Target, an SRPBCC family protein from Actinomycetes: MFTIESHVVIARAPEDVFRFVADQTNAPKWQSGLIEVRRLTPGPIGVGTEQAFVRRVAGRRFEARNRFVRFEPGRLVAFEINDGSISGDVEYRVEPHSAGTLLTCVMRMTTHGLTRLAEPILRRAIEREVRQSDPELVAILESEAESSAGLASAA

Starting minibinder: DPFSLEERRDLIRRLAAAAGDDPEDLRTAFILIWLLFDVNYGDLYREESEEGRRARKDRARLQRMMREFEDAPDDEKRELFLRAVRFLLSL

Structure prediction before any mutation:
């Protein structure tokens, strides 16, 4: 079992950051390991929302289901992961920051069976993905703010 | 951070021993040794160097081995897994 925590400051309003991050169908835009995220449950996003996450690992497609377990509009969303080999809880929190928004991600992961021998491998692989993904998230959110402002002005 | 050579070899050997003969355990072990490879090479396969070129070649070979493993009958999976283990231990 291990925990990974990351913090990133984004020059964008907290409500905009939260809206983008809470909609997990956006995740493939900034998480390079994700091919697709599909909503599985109808209705507005909230506790009980389920989504299928599709990844490519070693050239193979692989799907896992996540379920929202905590949801505080504008502030916090958390979801559970379970694929039999790994279970976990992932939480995103947004807070106002003098430069815009502080986004915090906390991942609590538990390994099962054979995968328990590989916990050091998994920890490093996830840390690497976070290091690669966080700058992409910042770039998208700061770029979208510029584009939206330009489009609004032209209208 | 990459694993040392001794750490990498120890992890590979322990995963191979724990996988046994069960096709699902072999598949899990194969994915884990792929991730070990990926962690160890980091961004090297993106570099315009001889080391980068070798890393890309090794990565492509391991991906092909995984595809062969996935497509094979269950009674052939252990041999294909052990081929990948031997390849990675040779690096």

All structures and binding outcomes here are computed predictions, not measurements.

## Design 1: F3W

Problem: The binder's loop residue Phe3 rests against target Pro120, Ile121 and Arg124. What does F3W do?

Solution: It is predicted to impair binding. Trp3 keeps those partners, but binder Asp43 loses its hydrogen bond to target Gln132. Although other contacts form, the larger ring may shift the binder unfavorably.

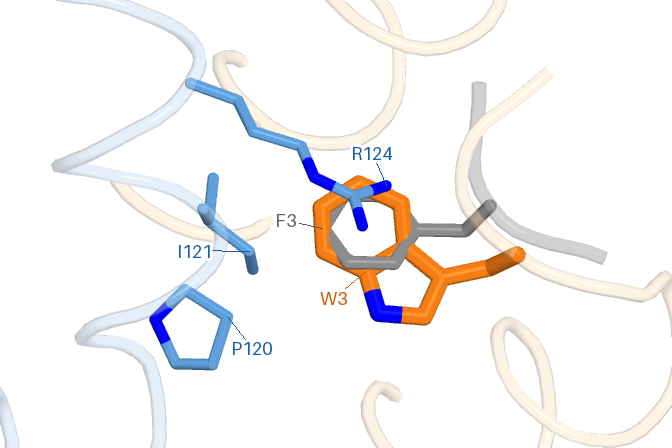
F3W beside target Pro120, Ile121 and Arg124, with the old side chain gray, the new one orange and target residues blue. In every panel, a dashed line is a polar contact in that particular model; only those that persist from model to model count as bonds in the text.

## Design 2: F3L/Y45L

Problem: Binder Phe3 covers target Pro120, Ile121 and Arg124, while Tyr45 has no stable partner. How does F3L/Y45L fare?

Solution: It underperforms in silico. Leu3 only grazes target Ile121, Leu45 stays unengaged, and polar links to target Arg128 and Gln132 are lost. Leucine probably covers this patch less well than a ring.

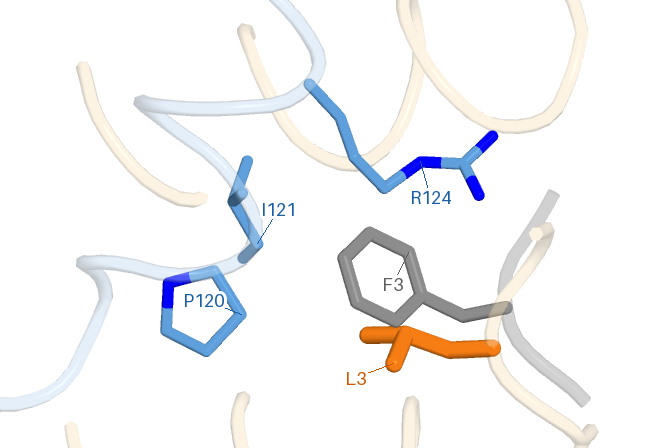
F3L with target Pro120, Ile121 and Arg124.

## Design 3: L15Y/Q63D

Problem: Binder Leu15 meets target Leu114, and Gln63 skims target Ala58 and Gly59. What follows from L15Y/Q63D?

Solution: Predicted binding is far weaker. Tyr15 moves to target Leu117, Ala118 and Ile121, hydrogen bonding to the Leu117 backbone, while Asp63 remains marginal. A polar group in this nonpolar patch may be costly, as may the new charge.

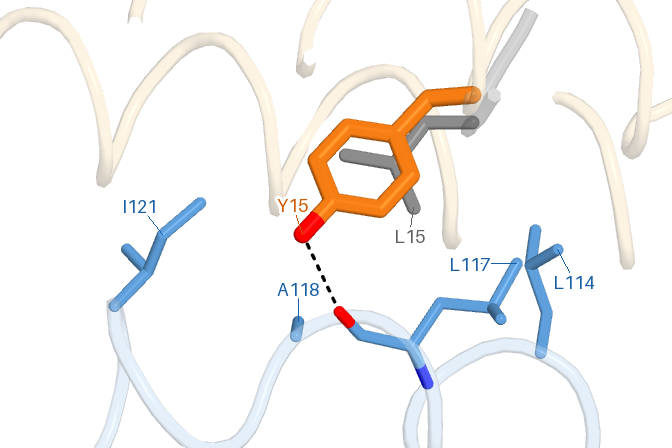
L15Y with target Leu114, Leu117, Ala118 and Ile121.

## Design 4: D25W/A29M

Problem: Binder Asp25 and Ala29, in helix 2, both brush target Leu114. What happens with D25W/A29M?

Solution: The pair is predicted to be very damaging. Trp25 lies against target Leu114, Met29 finds no partner, and binder Leu15 and Thr28 lose hold of Leu114. The added bulk seems to displace existing packing.

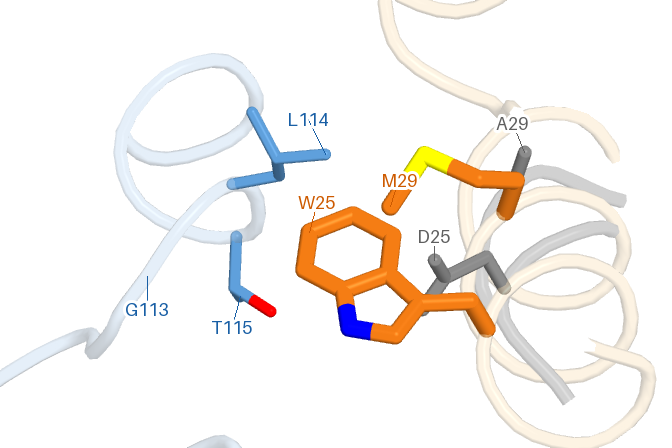
D25W/A29M with target Gly113, Leu114 and Thr115.

## Design 5: L32V/E70D

Problem: Binder Leu32 nestles among target Thr115, Ala118 and Leu122, and Glu70 lies against target Arg60. What does L32V/E70D do?

Solution: It greatly underperforms in silico. Val32 retains only target Ala118, while Asp70 adds a salt bridge to target Arg60. Valine is probably too short to fill leucine's space.

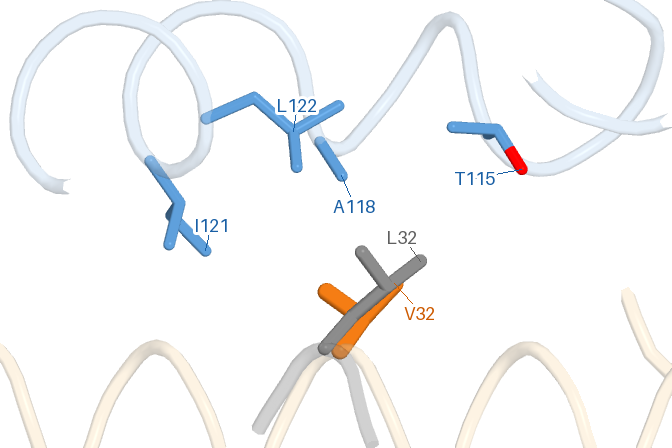
L32V with target Thr115, Ala118, Ile121 and Leu122.

## Design 6: D25M/E70D

Problem: Binder Asp25 grazes target Leu114, and Glu70 meets target Arg60. How does D25M/E70D compare with the parent?

Solution: Predicted binding is about the same, and the parent stays. Met25 settles against target Leu114, and Asp70 again pairs with target Arg60. Unless Met25 masks a cost, this points to L32V as the previous design's liability.

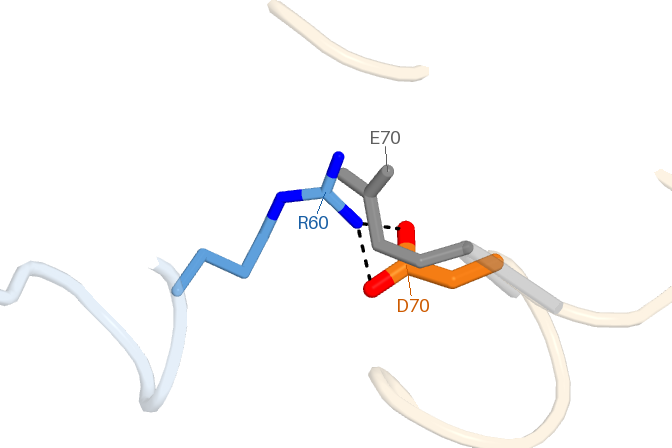
E70D with target Arg60.

## Design 7: L11V/Q63E

Problem: Binder Leu11 contacts target Ile121, and Gln63 skims target Ala58 and Gly59. What comes of L11V/Q63E?

Solution: It is predicted to be tolerated, but is not kept. Val11 only brushes target Leu117 and Ile121, while Glu63 fits more closely against target Ala58 and Gly59. The loss and gain may cancel.

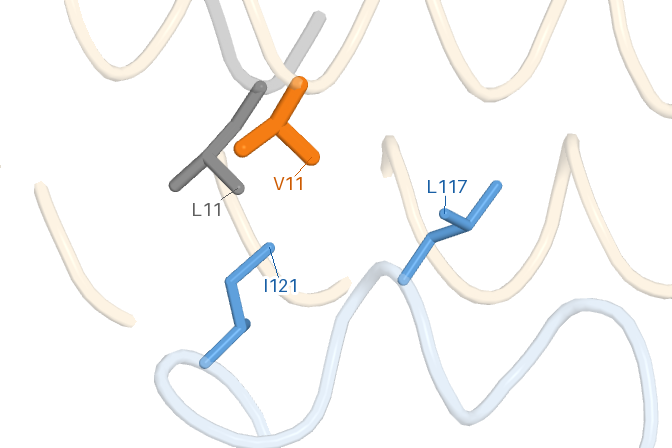
L11V with target Leu117 and Ile121.

## Design 8: R67D

Problem: Binder Arg67, in helix 3, makes no lasting contact with the target. What does the charge reversal R67D do?

Solution: It is predicted to improve binding and becomes the parent. Asp67 has no partner either, but binder Gln63 gains a hydrogen bond to the target's Ala58 backbone. Binder Met66 loses that alanine, and Asp43 its bond to target Gln132. The contacts give no clear explanation; negative charge may suit the region around target Arg60.

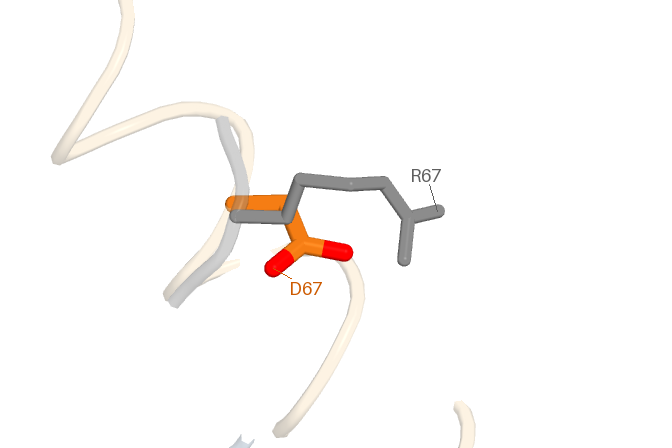
R67D, with no target residue close enough to draw.

## Design 9: L35I/D38E

Problem: Binder Leu35 lightly touches target Ile121 and Leu122, while Asp38 makes a salt bridge and a backbone hydrogen bond with target Arg128. How does L35I/D38E fare?

Solution: It outperforms the parent in silico, and both substitutions are carried forward. Ile35 spans target Val57 and Ile121, while Glu38 scarcely reaches Arg128. Binder Glu7 gains a salt bridge to target Arg124, and binder Leu11 and Met66 engage target Pro120 and Ala58, respectively. Better nonpolar packing may outweigh the lost bridge, though neither substitution is tested alone.

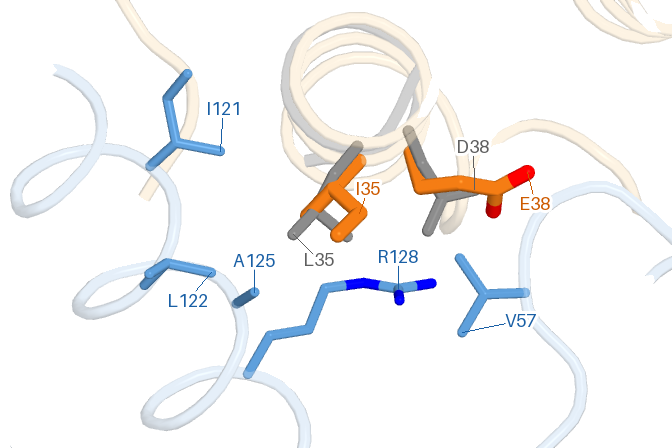
L35I/D38E with target Val57, Ile121, Leu122, Ala125 and Arg128.

## Design 10: R59W

Problem: Binder Arg59, in helix 3, has no stable target partner. What is the effect of R59W?

Solution: Predicted binding is weaker. Trp59 gains nothing, and binder Glu7, Leu11 and Gln63 lose their respective links to target Arg124, Pro120 and Ala58. The effect appears indirect, perhaps through a shifted helix.

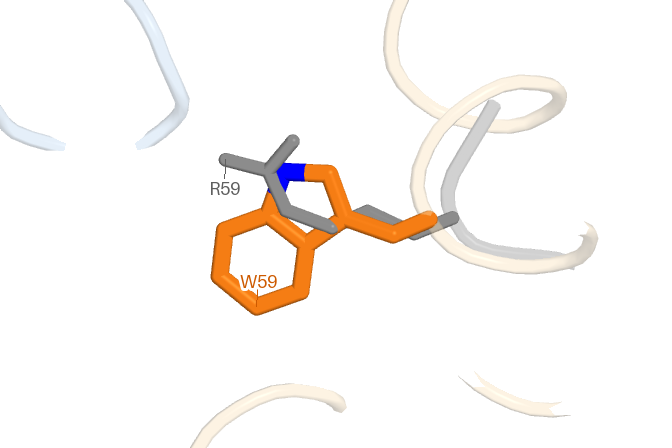
R59W, with no target residue within drawing range.

## Design 11: L11F/R59W

Problem: Binder Leu11 now sits against target Pro120 and Ile121, while Arg59 is unengaged. What does L11F/R59W do?

Solution: It is predicted to be damaging. Phe11 keeps leucine's partners and Trp59 has none, while binder Glu7 and Gln63 again lose their polar links. R59W alone could account for this, leaving the effect of Phe11 uncertain.

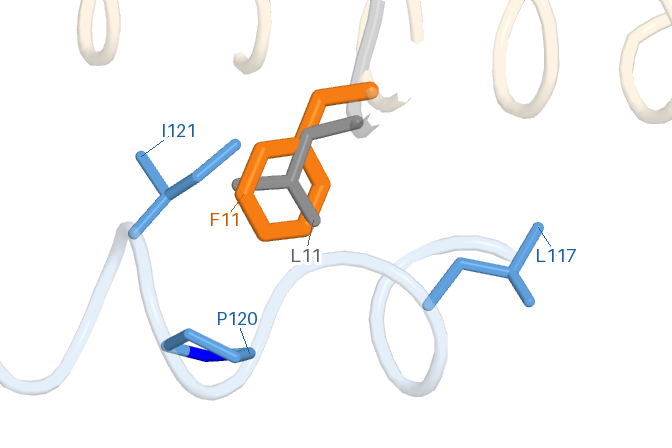
L11F with target Leu117, Pro120 and Ile121.

## Design 12: R14A/T28L

Problem: Binder Arg14 grazes target Leu117, and Thr28 leans on target Leu114. What follows from R14A/T28L?

Solution: The design matches the parent in silico and is not adopted. Both positions keep their contacts, though binder Leu15 loses target Leu117. These sites seem permissive.

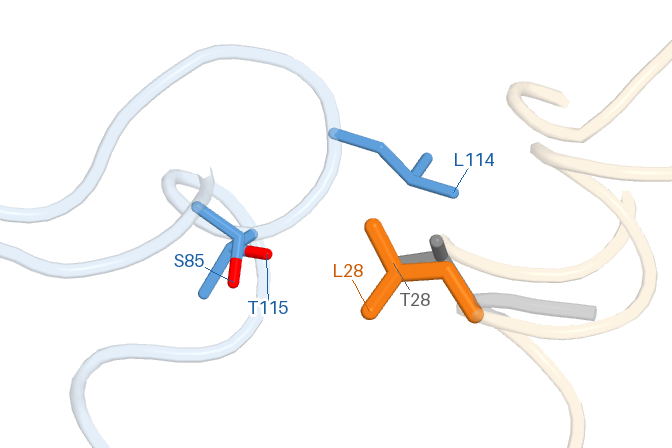
T28L with target Ser85, Leu114 and Thr115.

## Design 13: D1E

Problem: The binder's terminal Asp1 brushes target Arg124 and Arg131. Does D1E matter?

Solution: Predicted binding is essentially unchanged, so Asp1 stays. Glu1 makes a backbone hydrogen bond with target Arg124, probably worth little at an exposed chain end.

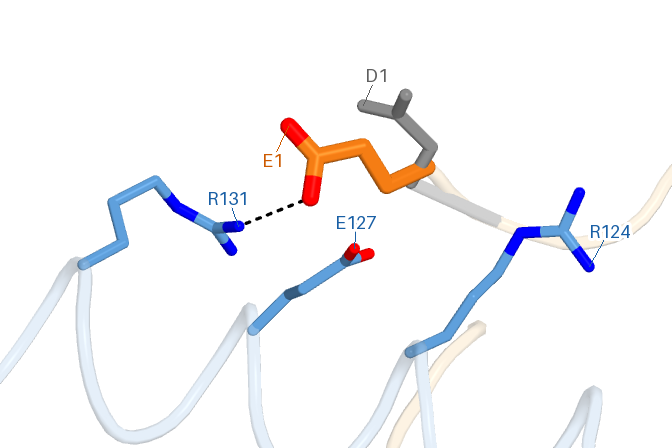
D1E with target Arg124, Glu127 and Arg131.

## Design 14: L36E

Problem: Binder Leu36, in helix 2, rests on target Ile121. How does L36E fare?

Solution: It is predicted to impair binding. Glu36 still meets Ile121, but a carboxylate likely suits that nonpolar surface poorly. Binder Glu7 also loses its salt bridge, and binder Arg46 approaches the like-charged target Arg128.

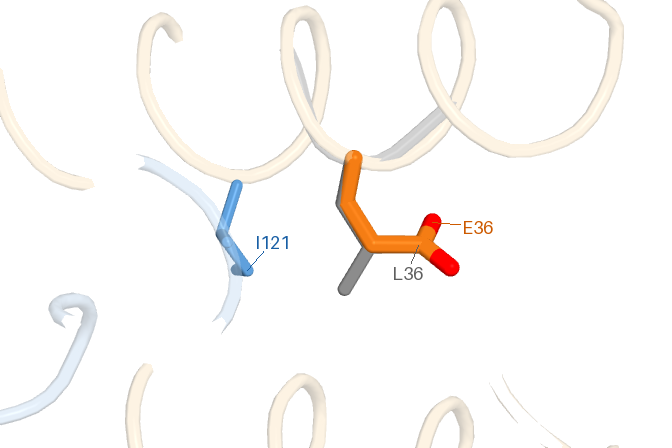
L36E with target Ile121.

## Design 15: D1S

Problem: Binder Asp1 lies at the fringe of target Arg124 and Arg131. What happens when D1S removes its acidic group?

Solution: The substitution is predicted to be tolerated, and the parent stays. Ser1 grazes target Arg124, and binder Leu11 loses target Pro120. Together with D1E, this suggests that the first side chain contributes little.

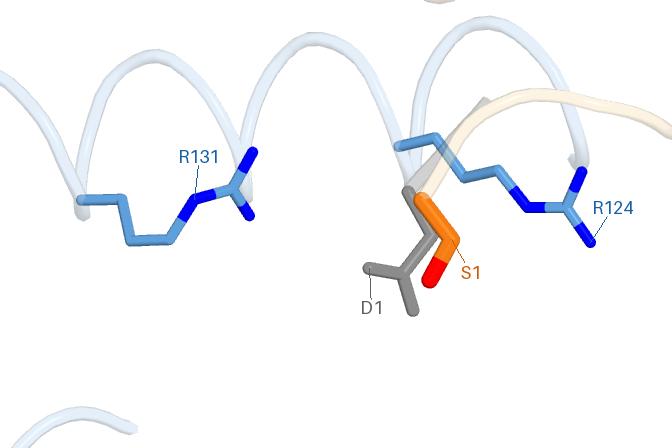
D1S with target Arg124 and Arg131.

## Design 16: W34G/E47H

Problem: Binder Trp34 lies against target Ala58, while Glu47, in a loop, has no stable partner. What does W34G/E47H do?

Solution: It performs like the parent in silico and is not kept. Gly34 hardly reaches target Ala58, and His47 is unengaged. Binder Gln63 loses its hydrogen bond, and binder Met66 moves from target Ala58 to Arg60. The contacts around Ala58 may be dispensable.

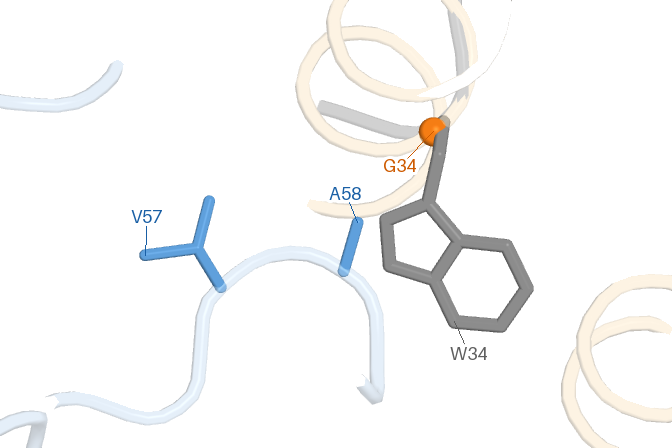
W34G with target Val57 and Ala58.

## Design 17: E24S/R59W

Problem: Neither Glu24 nor Arg59 of the binder touches the target consistently. What comes of E24S/R59W?

Solution: It underperforms in silico. Neither new residue engages, and binder Leu11, Leu15 and Gln63 lose their respective links to target Pro120, Leu114 and Ala58. R59W is the likelier cause, given its predicted cost alone.

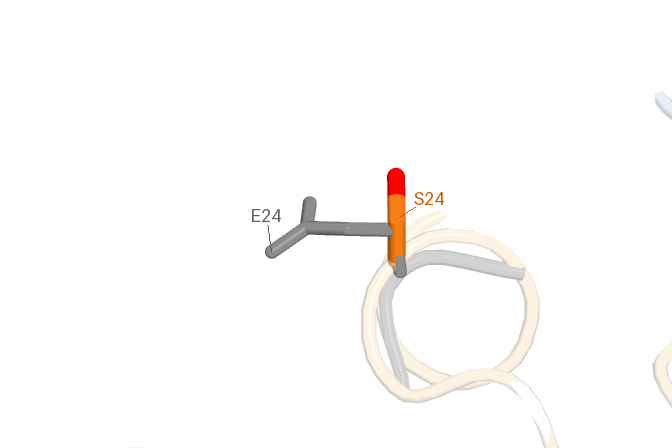
E24S, with no target residue near enough to show.

## Design 18: F3Y/R27Q

Problem: Binder Phe3 covers target Pro120, Ile121 and Arg124, while Arg27 lies against target Phe62, near the like-charged target Arg60. How does F3Y/R27Q fare?

Solution: Predicted binding is much weaker. Tyr3 loses target Arg124, as does binder Glu7. Gln27 hydrogen bonds to target Arg60 but leaves Phe62. The added hydroxyl, the lost packing at Phe62, or both could be responsible.

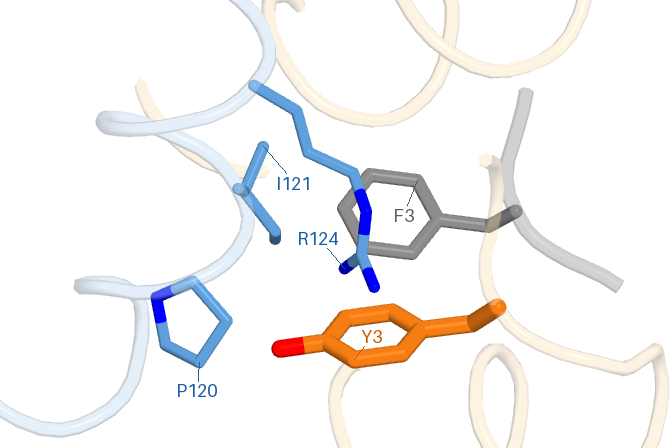
F3Y with target Pro120, Ile121 and Arg124.

## What this target wants

The best design is Design 9, which carries L35I/D38E/R67D and far outperforms the starting binder in silico.

Final sequence: DPFSLEERRDLIRRLAAAAGDDPEDLRTAFILIWILFEVNYGDLYREESEEGRRARKDRARLQRMMDEFEDAPDDEKRELFLRAVRFLLSL

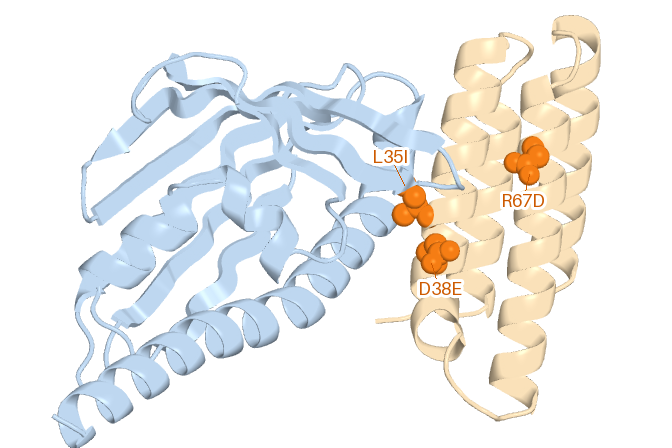
The final complex, with the target pale blue, the binder pale orange and the L35I/D38E/R67D side chains as orange spheres.

The predictions favor a closely fitted nonpolar face against the target's helical stretch from Leu114 to Ala125. Binder Phe3, Leu11, Leu15, Leu32, Ile35, Leu36 and Val39 supply it. Position 3 does best with phenylalanine, positions 15, 32 and 36 appear to prefer leucine, and isoleucine at 35 also reaches target Val57 on a neighboring strand.

Around this face, the models favor acidic side chains near target arginines: binder Glu7, Asp43 and Glu70 pair with target Arg124, Arg128 and Arg60, respectively. Aspartate at binder position 67 is predicted to be advantageous even without direct contact. Binder positions 1, 14, 28 and 34 appear forgiving.

The predictions argue against tryptophan at binder position 3 or 59 and glutamate at 36. Less certainly, since the substitutions came in pairs, they also disfavor shortening Leu32, placing tyrosine at 3 or 15, and enlarging 25 and 29 together.